# Reading an antibody interface with a Rhizobium DUF982 protein

The starting design is an antibody Fv that sits across the helices and an intervening loop of a DUF982 domain-containing protein from an unclassified Rhizobium. All structures and binding effects here are computed, not measured, and may be mistaken.

Target sequence: MDKNYWPDPVALKLPELGIRTVENTYDAAAYLMEEWPVDHGEAYDRALRMCLLSIRGKKQPATARRAFIDAANEAHIHIKLAA

Starting design: VH: EVQLVESGGGLIQPGGSLRLSCAASGFPLSDYYMSWVRQAPGKGLEWVSVIKDKENTHYADSVKGRFTISRDNSKNTLYLQMSSLRAEDTAVYYCAREGRLSMDYWGQGTMVTVSS VL: DIQMTQSPFTLSASVGDRVTITCRASQSIDYLLNWYQQKPGKAPKLLIYATDFLHSGVPSRFSGSESGTDFTLTISSLQPEDFATYYCQQSSSYPSTFGQGTKVEIK

This is the structural model for those sequences.
């Protein structure tokens, strides 16, 4: 299993791309960097940091996933969590 | 198009005060963290200050207590109020926009010379 | 405060050379390491952020990597427009800090 994999994906509605399902930390980082409606904020900064650490094996993927969800909430992005 | 234009630099005596301005266009200044970075003639880059959301600010130790970063979002303008200026404050002062914890756009800089 | 130590301070190279510049952080910076290019009389330009992500419009000959607290900027085939001074910057904690710069000169 990919060490960046999220067994419980996060579905979100992005302003430019529409609905996307995020299944791993690398894709989450790419969304934060390239497709996020803001590039700043406490939760955003934490999510970027947690994703970078998780990609390098220094944090669990679940930690990055939680931080990503918090960044989505901060940016008022509608999210749908997998069951 | 993102643009940042600094102004207000000049020659000042030690102990003097000066206010730098940075006019932003192409983006709302309130949506970003904004920084000042300086470069003494022939020297490297030195971070000076940042203003974050909700007026959270940080300063380099070398300027703490003497410099104040602020902004006027209605004018889309960033400021650096400098006081108690010293010869070692002589530098080109850049304003920069922060996105993704990096400085993705920079102004052209304004020169501040502190000389007796 | 986190110190960023760049090496070399000056590097002489020819067009077509592979160039590497190293930046060492005095403590962990969570891969929040940026690279800037500055030409004489001009403002710095962002090249790479978060260790190895290319800023928009930056040529693919630029790349970043890390090993522990050592971060590397690589130019795979130096072009005439790449003669400049390069700075690393950590954005992990305030005060943010820059390396002292590496001037890449024509041999």
């Amino acid at each position: 299993m990919d060490k960046n994999y999220w067994p419980d994906p996060v579905a979100l509605k992005l302003p430019e791309l529409g609905i996307r399902t995020v299944e791993n930390t690398y894709d989450a980082a790419a969304y934060l960097m390239e497709e996020w409606p803001v590039d700043h904020g406490e939760a955003y900064d934490r999510a970027l940091r947690m994703c970078l650490l998780s990609i390098r094996g220094k944090k669990q993927p679940a930690t990055a996933r939680r931080a990503f969800i918090d960044a989505a909430n901060e940016a008022h992005i509608h999210i749908k969590l997998a069951a | 198009e993102v643009q940042l234009v600094e102004s207000g630099g000049g020659l000042i005596q030690p102990g003097g005060s000066l206010r730098l301005s940075c006019a932003a266009s192409g983006f709302p200044l309130s949506d970003y963290y904004m920084s000042w970075v300086r470069q003494a003639p022939g020297k490297g880059l030195e971070w000076v200050s940042v203003i974050k959301d909700k007026e959270n600010t940080h300063y380099a130790d070398s300027v703490k207590g003497r410099f104040t970063i602020s902004r006027d979002n209605s004018k889309n303008t960033l400021y650096l109020q400098m006081s108690s200026l010293r010869a070692e404050d002589t530098a080109v002062y850049y304003c920069a926009r922060e996105g993704r914890l990096s400085m993705d756009y920079w102004g052209q800089g304004t020169m501040v010379t502190v000389s007796s | 405060d986190i110190q960023m130590t760049q090496s070399p301070f000056t590097l002489s190279a020819s067009v077509g050379d592979r160039v590497t510049i190293t930046c060492r952080a005095s403590q962990s910076i969570d891969y929040l390491l940026n690279w800037y290019q500055q030409k004489p009389g001009k403002a710095p330009k962002l090249l790479i952020y978060a260790t190895d992500f290319l800023h928009s419009g930056v040529p693919s000959r630029f790349s970043g990597s890390e090993s522990g607290t050592d971060f590397t900027l690589t130019i795979s085939s130096l072009q005439p427009e790449d003669f400049a001074t390069y700075y690393c910057q950590q954005s992990s904690s305030y005060p943010s800090t820059f390396g002292q710069g590496t001037k890449v000169e024509i041999k």

Binder residues are marked HC (heavy chain) or LC (light chain) and numbered sequentially along each chain.

The heavy chain meets the target loop at Asp39 and His40, while HC Arg100, LC Tyr49 and LC Phe53 surround target Met33. The first LC loop covers target Leu52 and Leu53. Nearby, LC Asp30 forms a salt bridge with target Arg49, as LC Asp52 and LC Glu66 do with target Arg56.

## The leucine patch and the His40 loop

Let's talk about HC Gly99Ser/LC Tyr31Asp. The glycine grazes target Asp39, while the tyrosine rests on target Leu53 and Arg56 and hydrogen-bonds to Lys58. The pair is predicted to hurt binding badly, and the binder can no longer be placed reliably. Aspartate might look suited to those basic neighbours, but it probably cannot replace a ring's packing surface. The serine may also contribute.

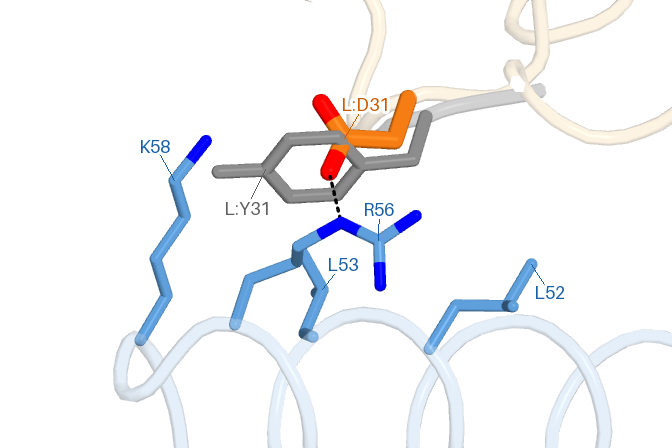
LC Tyr31Asp is shown with the old side chain gray, the new one orange, and target Leu52, Leu53, Arg56 and Lys58 blue. These views use one predicted model apiece and draw its polar contacts as dashes; the text follows the consensus of the predictions, so the two can differ.

HC Gly99Leu/LC Tyr31Asn/LC Leu32His changes the same two positions plus a leucine lying against target Arg49 and Leu52. In the prediction, this seems to hurt binding severely. No dependable pose emerges, perhaps because two polar side chains make a poor cover for the target's leucines.

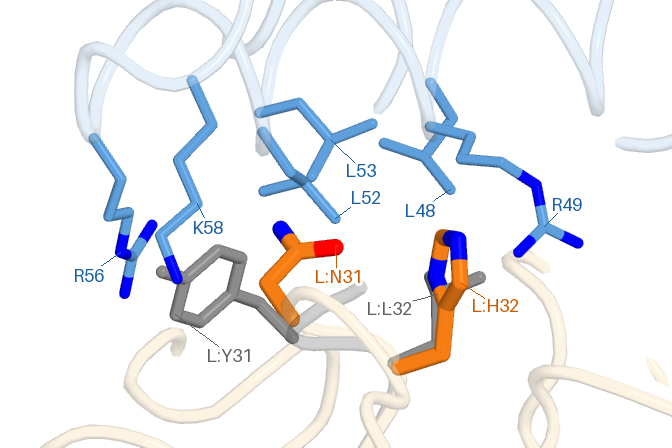
LC Tyr31Asn/Leu32His is laid onto the earlier pose, beside target Arg49, Leu52, Leu53 and Arg56.

HC Tyr32Met/Gly99Asp replaces two residues that brush target Asp39, the tyrosine also reaching His40. In this model, the pair appears to leave the binder worse at binding. The pose changes, and neither new residue keeps a steady contact. Repulsion between the new aspartate and target Asp39 is one possible cause.

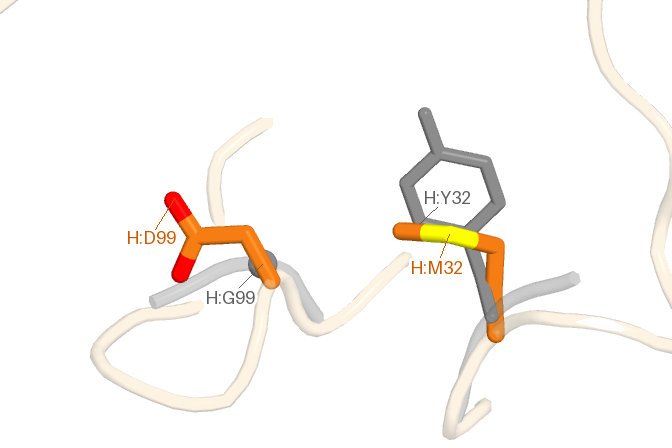
HC Tyr32Met/Gly99Asp is shown with the old binder laid onto the new pose and no target residue near enough to draw.

HC Tyr32Phe/HC Tyr33Leu/LC Thr51Ser alters that same tyrosine, its neighbour resting on target His40, and a threonine skimming target Arg56. Where these edits are made, predicted affinity drops steeply. The pose is uncertain, though losing the aromatic ring against His40 may matter. The starting design remains the running best.

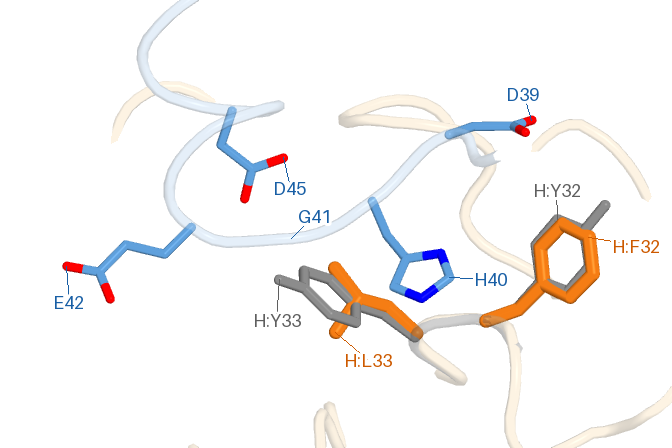
HC Tyr32Phe/Tyr33Leu is laid onto the earlier pose, near target Asp39, His40, Gly41 and Glu42.

## Around target Met33 and Arg49

In HC Asp31His/Arg100Lys, the outgoing aspartate hydrogen-bonds through its backbone to target His40. The arginine lies against target Met33 and Tyr44 and bonds to the backbones of Met33 and Asp39. With these edits, the model suggests, the binder may well bind more avidly, and it becomes the running best. Those contacts all persist, and the lysine adds packing against Asp39. A slimmer cation may fit better beside that acidic residue, although the histidine's share cannot be separated.

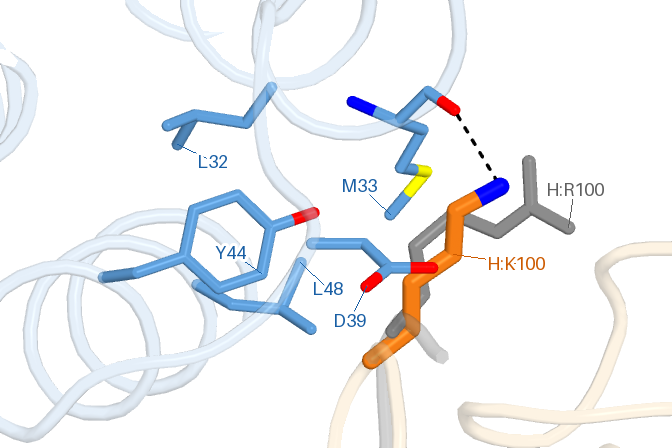
HC Arg100Lys is shown among target Met33, Asp39, Tyr44 and Leu48.

HC Asp53Ile/LC Leu32Phe/LC Phe53Trp removes an acid near target Glu42, enlarges the leucine on target Arg49 and Leu52, and widens the ring on target Met33. The prediction flags a possible large affinity loss. The isoleucine meets target Gly41, the phenylalanine adds Leu53, and the tryptophan adds Ala30 and Glu34. However, LC Asp30 loses its salt bridge to target Arg49, and HC His31 its bond to target His40. The extra packing apparently fails to repay those polar losses.

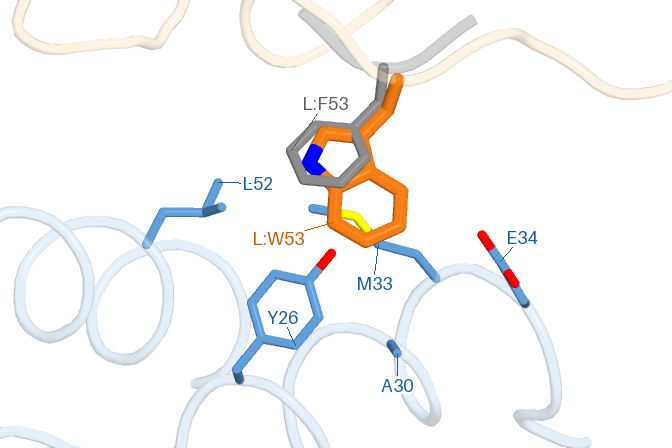
LC Phe53Trp is shown beside target Ala30, Met33 and Glu34.

Consider HC Lys54Ser/LC Leu32Phe, which repeats the leucine edit and replaces a lysine that has no lasting target contact. It is predicted to hurt binding. The phenylalanine again reaches target Leu53, and LC Asp30 again leaves target Arg49, this time for Lys58. LC Tyr31 also loses target Leu53, suggesting that the larger ring crowds its neighbours.

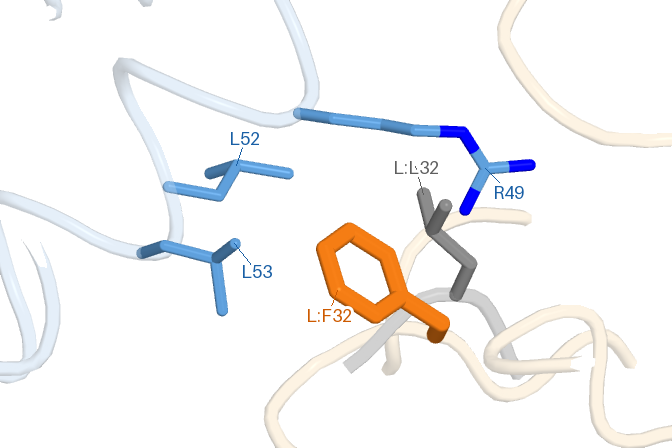
LC Leu32Phe is shown against target Arg49, Leu52 and Leu53.

## From target His40 along the Asp45 helix

HC Tyr32Trp/HC Tyr33Arg/LC Tyr31Leu replaces three tyrosines. The first rests on target His40, the second grazes Gly41, Glu42 and Asp45, and the third covers Leu53 and Arg56. The combination seems to hurt modelled binding greatly. With no trustworthy pose, contacts cannot say which edit is responsible.

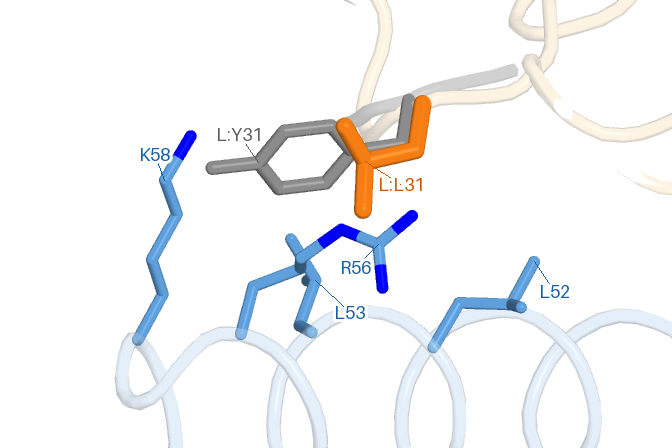
LC Tyr31Leu is shown near target Leu52, Leu53, Arg56 and Lys58.

HC His31Asn/HC Leu101Lys/LC Phe53Ile changes residues touching target His40, Asp45 and Met33, respectively. In this model, the edits appear to leave the binder better at binding, and all three join the running best. HC Lys101 forms a salt bridge with target Asp45 and lies along Leu48, while the other two positions keep their contacts. HC Tyr33 also gains a hydrogen bond to the backbone of target Gly41. Lysine plausibly suits this spot by offering both a hydrocarbon stem and a charged tip, despite target Arg49 nearby, but its effect is not isolated.

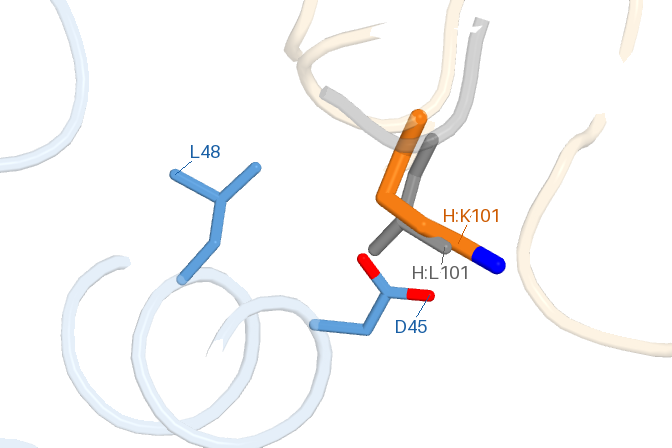
HC Leu101Lys is shown with target Asp45 and Leu48.

HC Asp53Ile/LC Leu32Phe replaces an aspartate now brushing target His40 and Gly41, and the leucine on target Arg49 and Leu52. Where this pair is introduced, computed affinity falls sharply and no reliable pose remains. Crowding by the phenylalanine would fit its earlier trials, and the isoleucine may add its own cost.

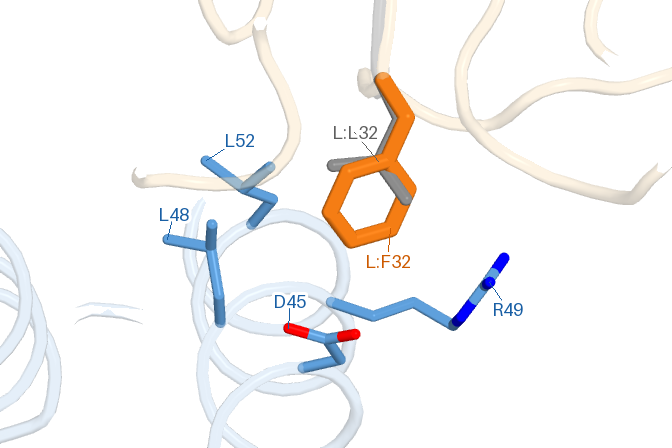
LC Leu32Phe is laid onto the earlier pose, near target Asp45, Leu48, Arg49 and Leu52.

## Polar contacts at the target loop and Arg49

HC Asp53Asn/Gly99Asn changes two light contacts, the aspartate's with target His40 and Gly41 and the glycine's with Asp39. With these edits, the binder is expected to bind far less avidly. Its placement is unresolved, and such faint contacts do not explain the loss. Glycine may permit a loop shape that other residues disfavor.

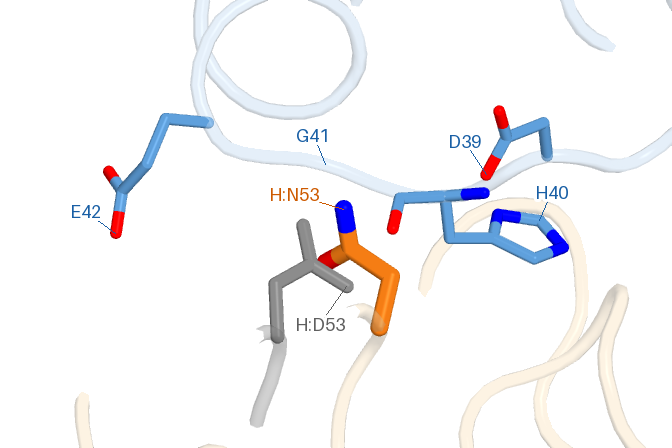
HC Asp53Asn is shown beside target Asp39, His40, Gly41 and Glu42.

HC Tyr32Pro/Tyr33Phe replaces two rings on target His40, the second also hydrogen-bonded to the backbone of Gly41. The model flags a possible steep loss of affinity and offers no dependable pose. Phenylalanine lacks tyrosine's hydrogen-bonding hydroxyl, and proline constrains the backbone, so either could disturb this contact.

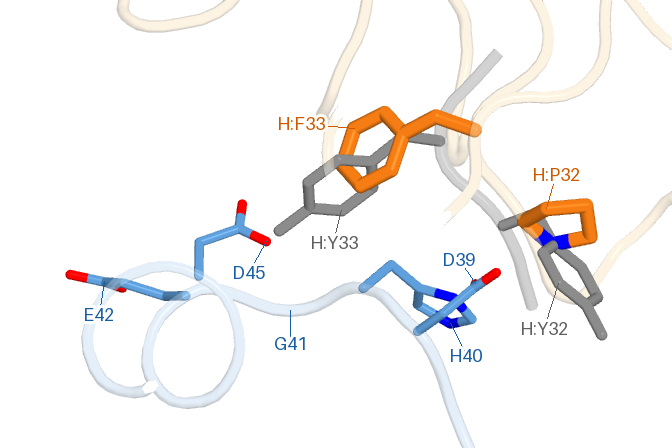
HC Tyr32Pro/Tyr33Phe is shown near target Asp39, His40, Gly41 and Glu42.

Let's turn to LC Thr51Gln/Ser92Trp. The threonine skims target Arg56, and the serine holds target Arg49 through backbone and side-chain hydrogen bonds. The pair is predicted to hurt binding badly, leaving the pose in doubt. Tryptophan probably cannot reproduce a small hydroxyl's close approach to the arginine.

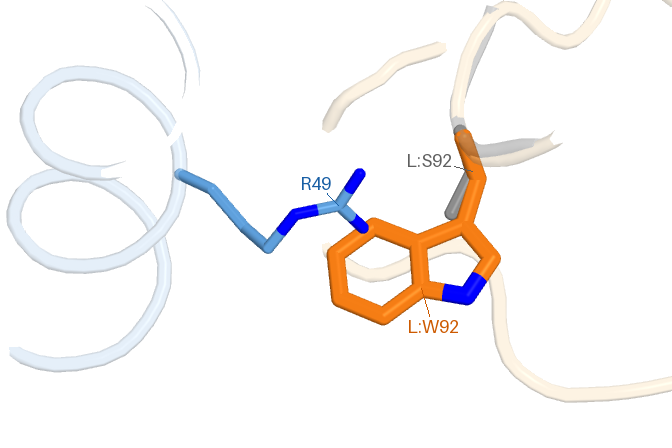
LC Ser92Trp is laid onto the earlier pose beside target Arg49.

HC Tyr32Thr/Gly99Asn replaces a ring on target His40 and the glycine near Asp39. By the computation, this seems to hurt binding greatly. The threonine only grazes His40, while HC Asn99 and HC Lys100 gain packing against target Asp39. Lost ring contact or backbone strain may outweigh those gains.

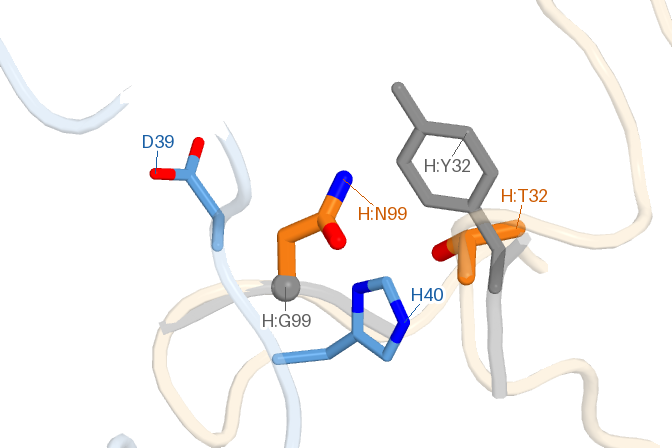
HC Tyr32Thr/Gly99Asn is shown with target Asp39 and His40.

## The Met33 helix

HC Lys100Phe/LC Ser92Arg replaces the lysine bonded to the backbones of target Met33 and Asp39, and the serine holding target Arg49. In this model, the pair appears to leave the binder worse at binding. In a changed pose, the phenylalanine meets target Tyr26, Ala29, Met33, Leu52 and Ile55, and the arginine lies on Met33. This hydrophobic contact seemingly cannot replace the lost hydrogen bonds.

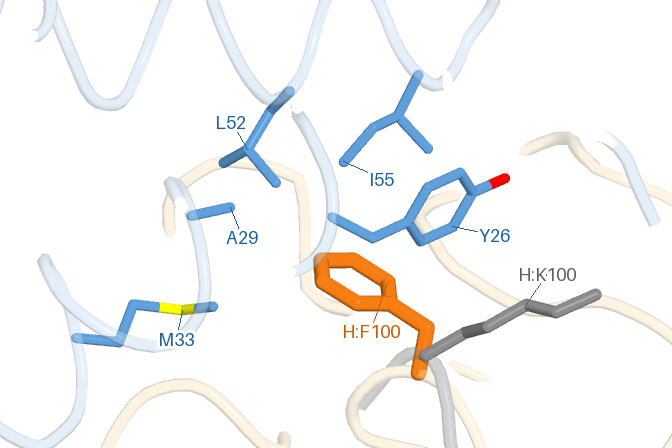
HC Lys100Phe is shown with the old binder laid onto the new pose, near target Tyr26, Ala29, Met33, Leu52 and Ile55.

HC Asn31Asp/LC Ile53Trp changes the residue whose backbone bonds to target His40 and the isoleucine on target Met33. Where these edits are made, predicted affinity climbs, and both are kept. The His40 bond persists, and the tryptophan spreads over target Ala29, Ala30, Met33 and Glu34, although HC Lys52 loses a salt bridge to target Glu42. Broader cover of the helix is a likely reason for the gain. If so, the earlier loss with this tryptophan may reflect its companion edits or the different background.

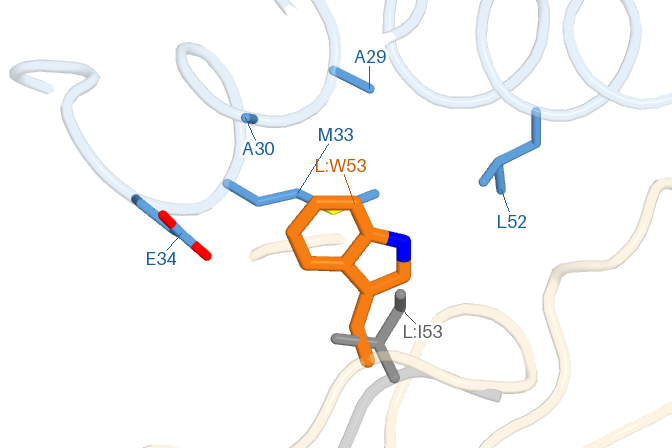
LC Ile53Trp is shown against target Ala29, Ala30, Met33 and Glu34.

## The whole interface

This design is the overall best, predicted to bind far better than the start. Its net edits are HC Arg100Lys/HC Leu101Lys/LC Phe53Trp, with HC position 31 back at aspartate.

Final design: VH: EVQLVESGGGLIQPGGSLRLSCAASGFPLSDYYMSWVRQAPGKGLEWVSVIKDKENTHYADSVKGRFTISRDNSKNTLYLQMSSLRAEDTAVYYCAREGKKSMDYWGQGTMVTVSS VL: DIQMTQSPFTLSASVGDRVTITCRASQSIDYLLNWYQQKPGKAPKLLIYATDWLHSGVPSRFSGSESGTDFTLTISSLQPEDFATYYCQQSSSYPSTFGQGTKVEIK

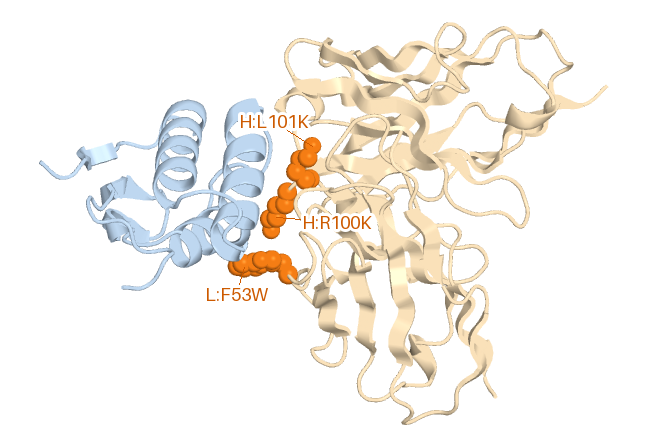
The final complex is shown with the target pale blue, the binder pale orange, and side chains that differ from the start as orange spheres.

The predictions favor lysine at HC 100 to bond with the backbone of target Met33, lysine at HC 101 to pair with target Asp45, and a broad aromatic at LC 53 over the Met33 helix. They favor keeping HC Tyr32 and Tyr33 on the target's His40 loop, and LC Tyr31 and Leu32 on its leucine patch. Target Arg49 is served by LC Asp30 and the small LC Ser92, and target Arg56 by the acidic LC Asp52 and Glu66. HC 31 bonds through its backbone and appears tolerant of different polar side chains.

The predictions disfavor a side chain at HC 99, a ring at LC 32, bulk at LC 92, and replacing HC Asp53 or those three tyrosines, though none of these edits was tried alone. More generally, they favor added packing that leaves the polar contacts with target Met33, Asp39, His40 and Arg49 intact.